A binder for this site has to satisfy two kinds of chemistry at once. Exposed aromatic and aliphatic side chains call for a nonpolar partner, yet they lie among charged groups and loop backbone whose hydrogen bonds to water must be replaced on burial. The target is a Brassiceae protein containing the first OB fold domain of replication protein A 70 kDa DNA-binding subunit B/D.

Target sequence: MAFYNKLSEVSAVSYPRLVAWRFRVKLHRIFSFHSYVTNSGSYYTYVLADEDGYKMEMTVYGDYENFKGFEEEEEKWVEIFRVKVDRSGPGFQAVNSPFKLIGTRDTQVRLINPPVNDRVFIDFKNIHAIPHMSSKERNHPIDTMGVVFNTEARFDLATPMMVFYIRDNIQIKCVATGEQAYAFWDGLEKMGRGQVIVALKMWRIRKHWNCSGPDDLSLETEGEISDFRFNPRLSEVEHFRQSLLNSDPYVKKYGVESLV

Starting design, a helical minibinder of 82 residues: SREAQRRAIRELARDLEEVIRRPGNGTPMSERDFREWRRLAQQLVAASPPELRDHIIKQLDMNYERGDSQGSIDFLRYLLQQ

Folding the sequences together gives this model.
């Protein structure tokens, strides 16, 4: 049985000098940037999550053979051996960690089966927890999920917008802009009747001043980094759905007869 | 020399900050300003230690993609402290 380092161990290490790191991680989110500086190809960033839900970003700054094809393996589990560790430094961070990983030509990546303990939730923020996050925590994009309702398309604006709400037992306003507004509307139209759960990946928290009460919060897309999926086949979403069945007033009113 | 390298980085970072500030908050760069931004960014990368180059590129690209002019300025000011 292979020994695996936890991502949290990296956060304790100040020396890049040469423990060959071996991680078992989920490719939680994969995104690329066009390089405006070099006016050329793209770099891929992988948001990694271990079985404890600890996240760290890994960037691959080249088109390396050892990484070919893994940009298509979002949500899959991989073993990653031998990565460069660096400090995150100041500036934008997709993940709230003082350290980041760099995939190199020497890195080995292979697909593996999910860990035996499939009850570990990747760190989706509960909707009710979002207002209690510190301002420092809110500086990073977050993942969350909820039942979609109260949708409003505003496609006649200069910047197209899709406004909607998600809920569990409380709600939060969400806004998708630009191409993602159209994609959200098209995707929602394809979902037949019934309850639709959306998983939001890497959405920005926005705080709006409210002169008559507590500041309003919303979730907004953050360019190519943000993603969403309707009714995704993830264990985290199934656990959320089961939680709704046990506590949702709608299920309590109608579901007792159907469940028993 | 290291001091000459640091001086070059500081001058390029100041010039780049000045270009970023031209359009004001929320206003996109003109095509002319974008070309100057890219030229200065490339010079800054070339002047920087090799181990920092990828990070500098990523930060400038990310903040440009996000429309975050202040994020770019904050990052450039971090470089001035090095």
């Amino acid at each position: 049985m292979a020994f695996y380092n936890k991502l949290s161990e990296v956060s304790a290490v100040s020396y890049p000098r040469l423990v060959a790191w071996r991680f078992r991680v989920k490719l939680h989110r994969i995104f690329s940037f066009h390089s405006y500086v070099t006016n050329s190809g793209s770099y891929y960033t992988y948001v990694l999550a271990d079985e404890d839900g600890y996240k760290m970003e890994m960037t691959v700054y080249g088109d390396y053979e050892n990484f070919k094809g893994f940009e298509e393996e979002e949500e899959k589990w991989v073993e990653i051996f031998r990565v460069k560790v660096d400090r995150s430094g100041p500036g934008f961070q997709a993940v709230n960690s003082p350290f980041k990983l760099i995939g190199t030509r020497d890195t080995q990546v292979r697909l593996i089966n999910p860990p035996v303990n499939d009850r570990v939730f990747i760190d989706f923020k509960n909707i009710h927890a979002i207002p209690h996050m510190s301002s420092k925590e809110r500086n990073h994009p977050i993942d969350t999920m909820g039942v979609v309702f109260n949708t409003e398309a505003r496609f006649d604006l200069a910047t197209p917008m899709m406004v909607f709400y998600i809920r569990d037992n409380i709600q939060i306003k969400c806004v998708a802009t630009g191409e993602q507004a159209y994609a959200f509307w098209d995707g929602l139209e394809k979902m037949g009747r019934g309850q639709v759960i959306v998983a939001l990946k890497m959405w920005r928290i926005r705080k709006h001043w409210n002169c008559s009460g507590p500041d309003d919060l919303s979730l907004e897309t953050e360019g190519e980094i943000s993603d969403f999926r309707f009714n995704p086949r993830l264990s985290e979403v199934e656990h959320f759905r089961q939680s709704l069945l046990n506590s949702d007033p709608y299920v309590k009113k109608y579901g007792v007869e159907s469940l028993v | 020399s290291r001091e000459a390298q640091r001086r070059a980085i500081r001058e390029l970072a100041r010039d780049l900050e000045e270009v970023i500030r031209r359009p004001g908050n929320g206003t996109p760069m003109s095509e002319r300003d974008f070309r100057e931004w890219r030229r200065l960014a490339q010079q800054l990368v070339a002047a920087s230690p090799p181990e920092l180059r990828d990070h500098i590129i990523k930060q400038l690209d990310m903040n440009y993609e996000r429309g975050d002019s202040q994020g770019s300025i904050d990052f450039l000011r971090y470089l001035l402290q090095q």

At the outset, binder helix 2 lies against target Y36 and V37. Helix 3 runs from that loop across the target's strands to its F92 and E222, and helix 4 meets target P90. All structures and mutational effects described here come from computation, not from experiment. Each round mutates the parent, meaning the best design up to that point.

## Round 1: Q59A

The predicted effect of Q59A on binding is detrimental. In the parent, this helix 3 glutamine rests against target G91 and hydrogen bonds to the backbone of target F92. Alanine has no side chain amide to make that bond, which may explain the loss, but the variant cannot be placed reliably on the target.

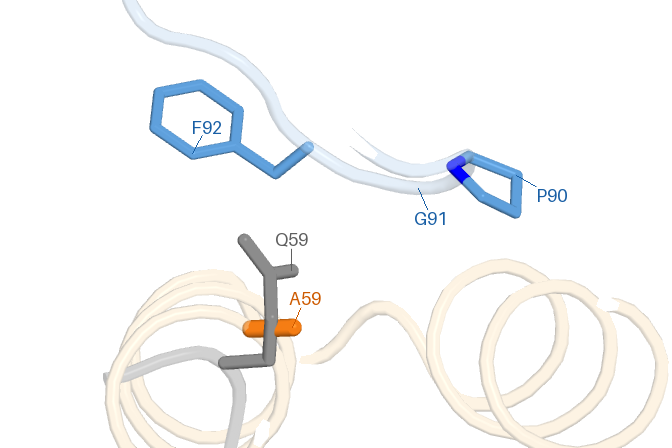
Q59A, with the old side chain in gray, the new one in orange and target P90, G91 and F92 in blue. The close-ups each come from a single predicted structure, whose polar contacts are dashed; the discussion ignores those that don't recur across predictions.

## Round 2: M62F

The modelled grip of the M62F variant on the target loosens. M62, on helix 3, sits among the hydrophobic target residues F33, F92 and I225. A rigid ring may fit this space less well than flexible methionine, although the variant yields no dependable binding geometry against which to check the idea.

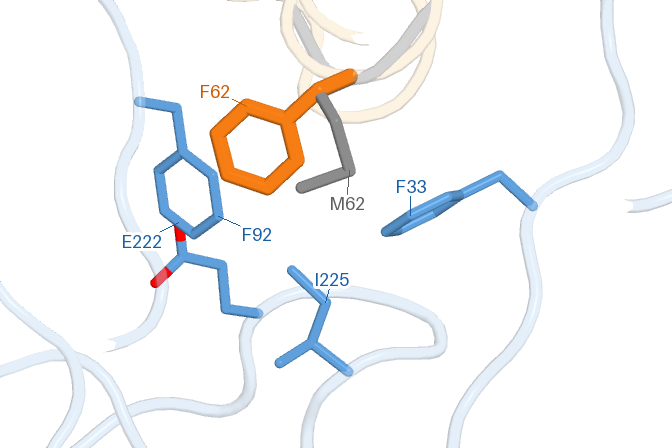
M62F overlaid on the parent's pose, with target F33, F92, E222 and I225.

## Round 3: R66W

In the presence of R66W, predicted binding appears greatly enhanced. The helix 3 arginine touches target F92 and forms a salt bridge with E222, but also brings its positive charge near target R204. Tryptophan lies against target F92, P141, R204 and E222, and its backbone hydrogen bonds to R204. Broader packing and relief of charge repulsion probably outweigh the lost salt bridge. The variant becomes the parent.

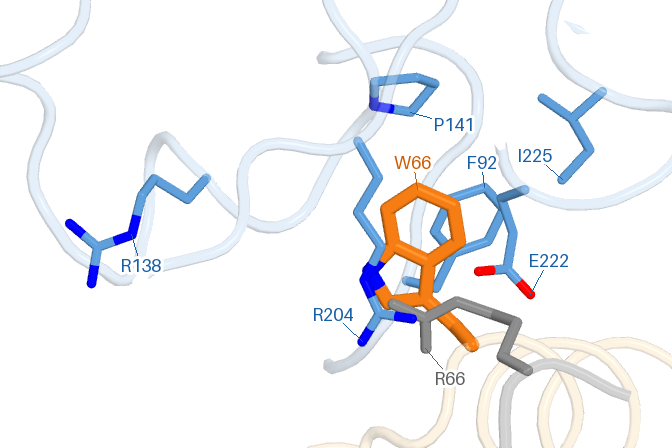
R66W among target F92, P141, R204 and E222.

## Round 4: W37F

Within the binder, the W37F change decreases its computed affinity for the target. W37, on helix 2, covers target Y36 and V37, whereas phenylalanine makes no lasting contact. Aromatic character alone seems insufficient here, perhaps because only the larger indole reaches the loop.

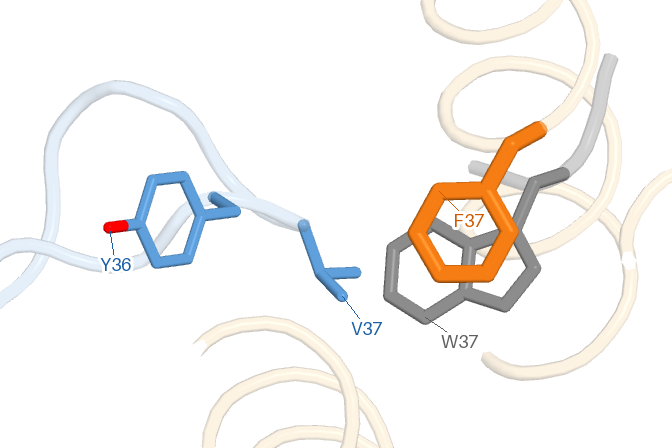
W37F beside target Y36 and V37.

## Round 5: P28R

The binding outlook for P28R is predicted to be positive. Neither proline nor arginine at this binder loop position engages the target consistently in this comparison, so direct contacts do not explain the gain. Elsewhere, binder M62 picks up target F31 and binder W66 picks up target H140, while binder D54 and Q59 lose hydrogen bonds. P28R is carried forward with R66W.

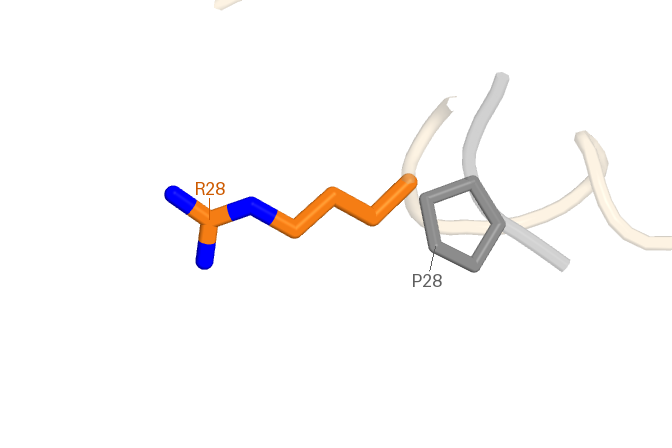
P28R, with no target residue near enough to be drawn.

## Round 6: D54Q

The computed effect of D54Q on binding is unfavorable. At this helix 3 position, both aspartate and glutamine lean on target Y61, and the variant even adds a contact between binder N63 and target G91. The contacts leave the preference for aspartate unexplained.

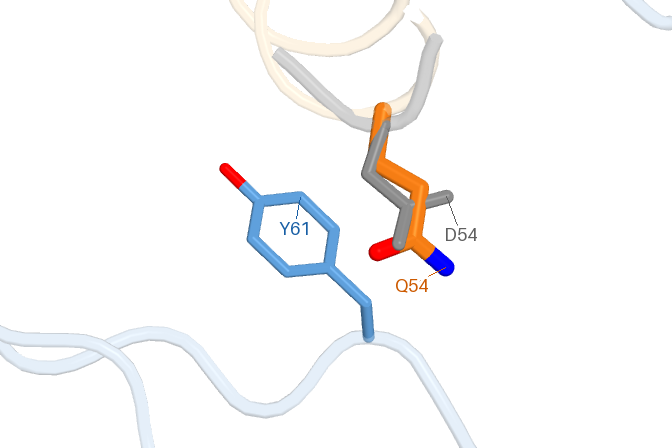
D54Q next to target Y61.

## Round 7: R38N

The grip of the R38N variant is predicted to loosen considerably. R38, on helix 2, hydrogen bonds to the backbone of target Y36 and lies along target V37 and N39. Asparagine bonds to the backbone of both Y36 and V37 but gives up the packing. This suggests that the long arginine side chain supplies surface contact that an extra hydrogen bond cannot replace.

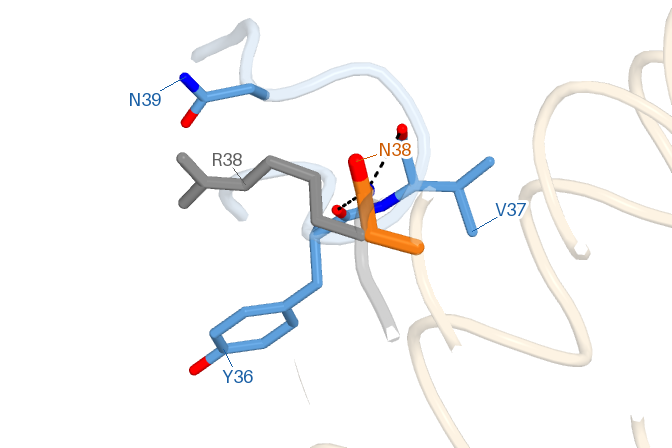
R38N with target Y36, V37 and N39.

## Round 8: W66R

With W66R present, modelled binding appears sharply diminished. The restored arginine regains its salt bridge to target E222 and still touches target F92 and R204. However, it loses tryptophan's contacts with target H140 and P141 and the backbone hydrogen bond to R204, and it again puts like charges together. The reversal supports the interpretation of round 3.

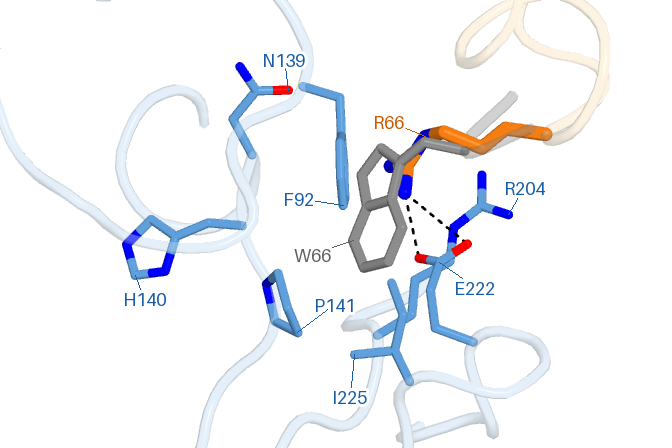
W66R among target F92, H140, P141, R204 and E222.

## Round 9: F75H

The F75H change greatly decreases the binder's predicted affinity. F75, on helix 4, only grazes target P90, and histidine holds no stable contact. The binder also moves on the target, losing contacts with target N39, V37 and Y61 through its R38, Q42 and D54, respectively, as helix 3 finds new ones. So faint a direct contact hardly accounts for the outcome. Phenylalanine may instead support the binder's own helix packing better than the more polar histidine does.

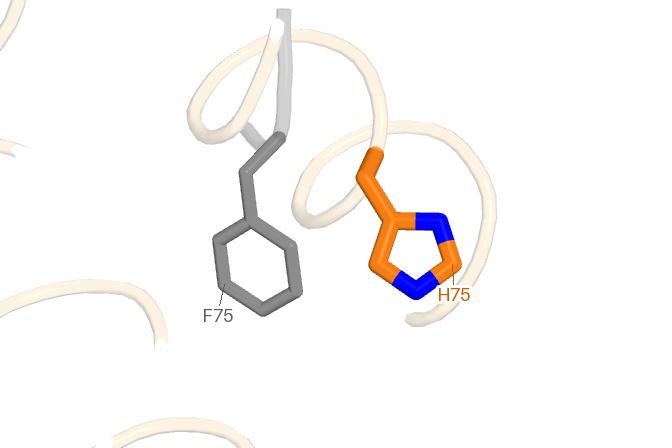
F75H with the parent overlaid on the variant's pose and no target residue within drawing range.

## Round 10: G67N

For G67N, the computed binding outlook is positive. Glycine, in the binder loop after helix 3, has no persistent target contact, while asparagine just brushes target R204. Binder M62 also gains packing against target I225. A subtle adjustment of the adjoining helix could be responsible, though the evidence is thin. G67N joins P28R and R66W in the parent.

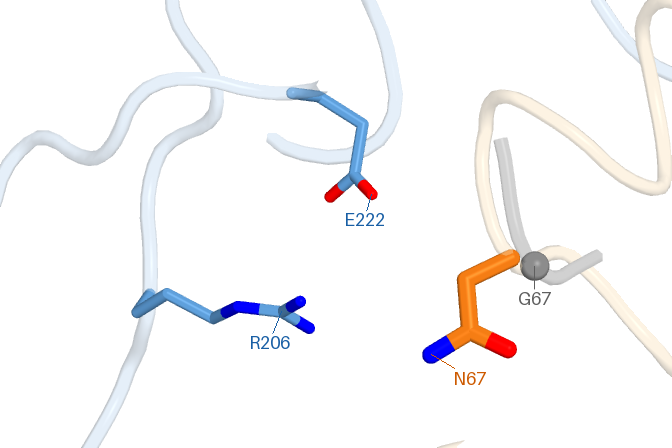
G67N near target R206 and E222.

## Round 11: N67W

The modelled effect of N67W on binding is strongly detrimental. The light touch on target R204 disappears, tryptophan finds no steady partner, and the binder shifts position. Binder W37 loses target Y36, and a salt bridge that binder R28 makes with target E222 in the current parent is broken. Since glycine and asparagine are both accommodated, the indole may be too bulky for this loop in the parent's arrangement.

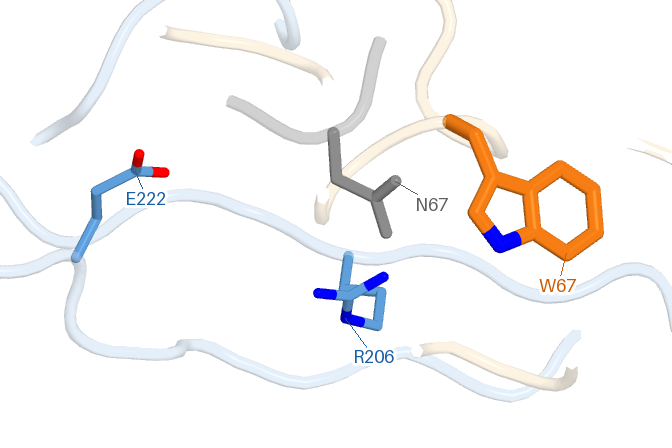
N67W near target R206 and E222.

## Round 12: Q59I

The expected grip of the Q59I variant loosens markedly. Glutamine hydrogen bonds to the backbone of target F92, which the branched hydrocarbon side chain of isoleucine cannot do. That is a plausible cause, but the variant's placement is too uncertain for its contacts to be described.

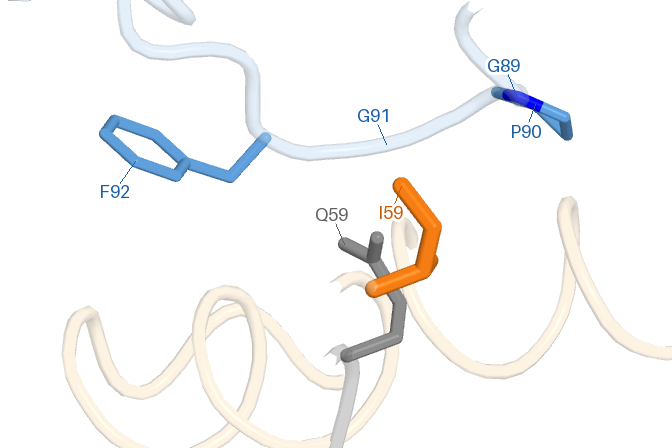
Q59I beside target G89, P90, G91 and F92.

## Round 13: W66R

In the presence of W66R, now alongside binder N67, computed binding appears greatly diminished. In this parent, tryptophan contacts target F92, H140, P141, R204, E222 and I225. It also hydrogen bonds to the backbone of target N139 and, through its own backbone, to R204. Arginine offers only packing against F92 and the E222 salt bridge, with its charge again close to R204. The preference for tryptophan thus persists after the neighboring loop has changed.

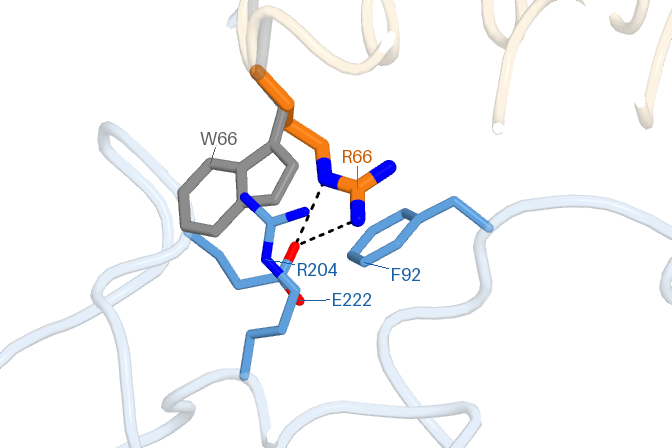
W66R with the parent overlaid on the variant's pose, showing target F92, R204 and E222.

## Round 14: A41V

Within the binder, the A41V change lowers predicted affinity. Both residues contact target V37 from helix 2, but with valine, binder R38 loses its hold on target Y36 and N39, and binder Q42 no longer packs against V37. The added methyl groups may hold the helix away from the target loop.

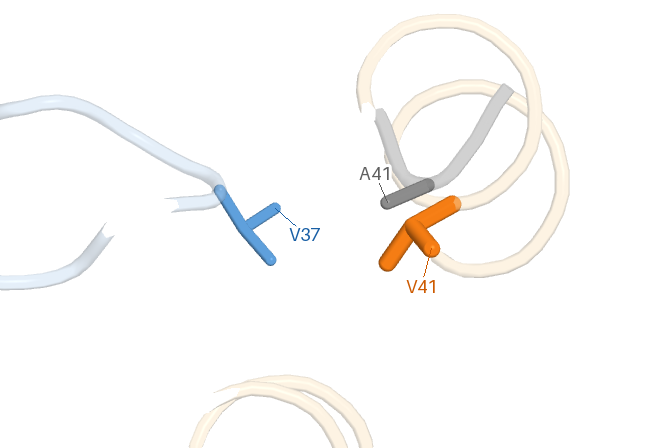
A41V against target V37.

## Round 15: Q59A

The predicted binding outlook for Q59A in the current parent is strongly negative. Alanine loses the hydrogen bond to the backbone of target F92 and makes no regular contact in its place. Binder W66 also loses its bond to the backbone of target N139, which suggests that Q59 helps to position this part of helix 3.

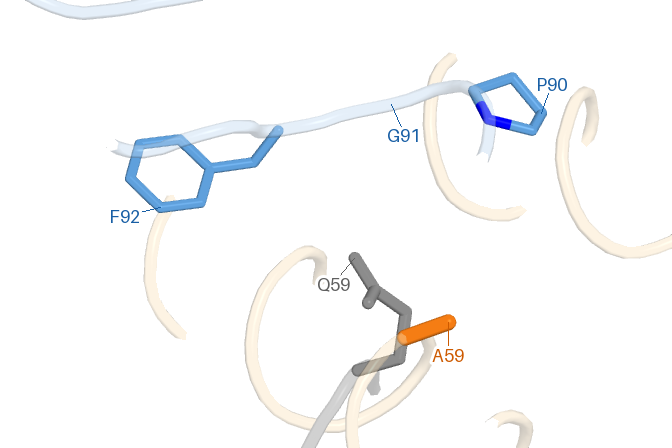
Q59A beside target P90, G91 and F92.

## Round 16: Q59V

The effect of Q59V on binding is computed to be highly detrimental. Valine trades the hydrogen bond to the backbone of target F92 for a glancing contact with target P90. Alanine, valine and isoleucine differ in size yet all fall short of glutamine, pointing to its reach and polar amide as the likely requirements.

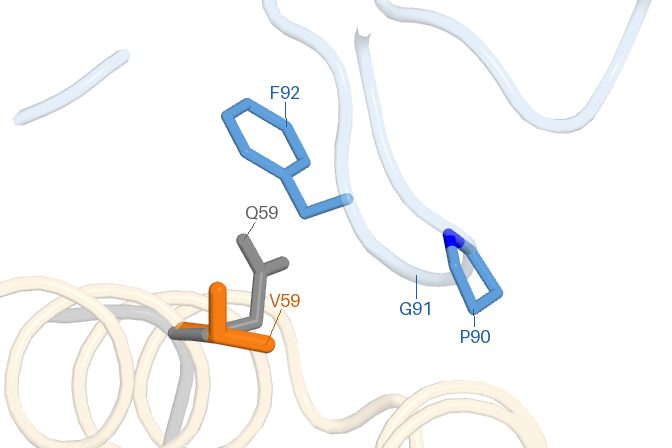
Q59V beside target P90, G91 and F92.

## Round 17: W66E

The modelled grip of the W66E variant loosens substantially. Glutamate abandons tryptophan's whole set of contacts and forms a salt bridge with target K100 instead. The binder is displaced, losing the salt bridge from its R28 to target E222 and the hydrogen bond from its K58 to target T45. Both charges tried at this position fare poorly, consistent with a patch that holds target R204 and E222 together and prefers a broad, neutral ring.

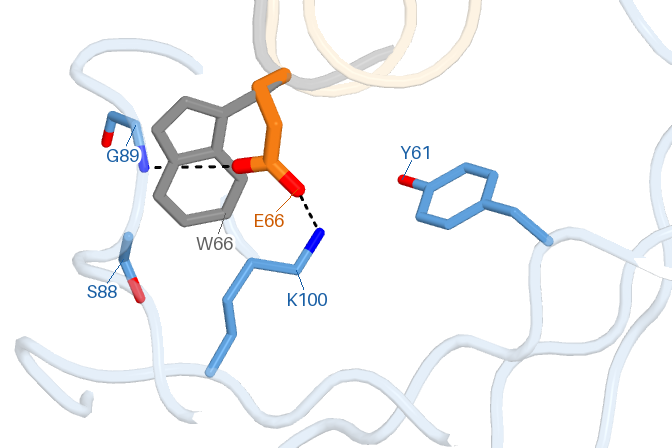
W66E with the parent overlaid on the variant's pose, showing target Y61, S88, G89 and K100.

## The resulting design and the target's preferences

The best design overall carries P28R, R66W and G67N. It is predicted to bind far better than the starting design, and its interface is modelled with confidence.

Final sequence: SREAQRRAIRELARDLEEVIRRPGNGTRMSERDFREWRRLAQQLVAASPPELRDHIIKQLDMNYEWNDSQGSIDFLRYLLQQ

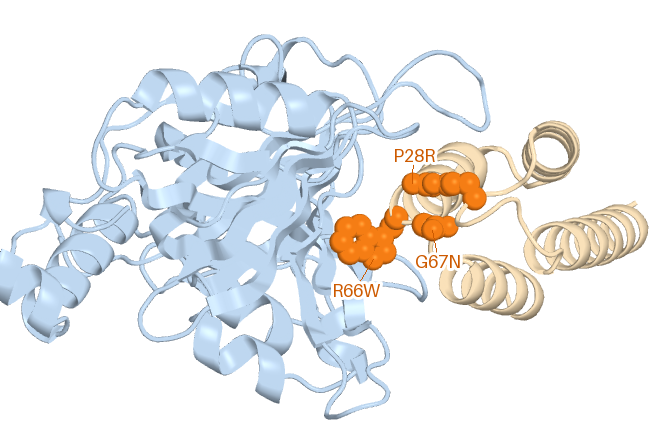
The final complex, with the target in pale blue, the binder in pale orange and the side chains introduced by P28R, R66W and G67N as orange spheres.

The predictions favor an interface carried by binder helix 3. Position 66 calls for tryptophan to span the target surface around F92, P141, R204 and E222. Position 59 calls for glutamine to reach the backbone of target F92, and position 62 favors methionine in the hydrophobic patch around target F33. Binder K58 pairs with target E57, T45 and T59, and binder D61 hydrogen bonds to the target loop from S35 to V37, although neither binder residue is tested by mutation.

On helix 2, the favored arrangement around target Y36 and V37 combines a large W37, a long R38 and a small A41. Elsewhere in the binder, R28, D54, N67 and F75 are preferred for less certain reasons, although R28 does pair with target E222 in the final model.

The predictions disfavor either charge at binder position 66, aliphatic residues at 59, shorter side chains at 37 and 38, and histidine at 75. They also caution against adding bulk for its own sake, whether valine at 41, phenylalanine at 62 or tryptophan at 67.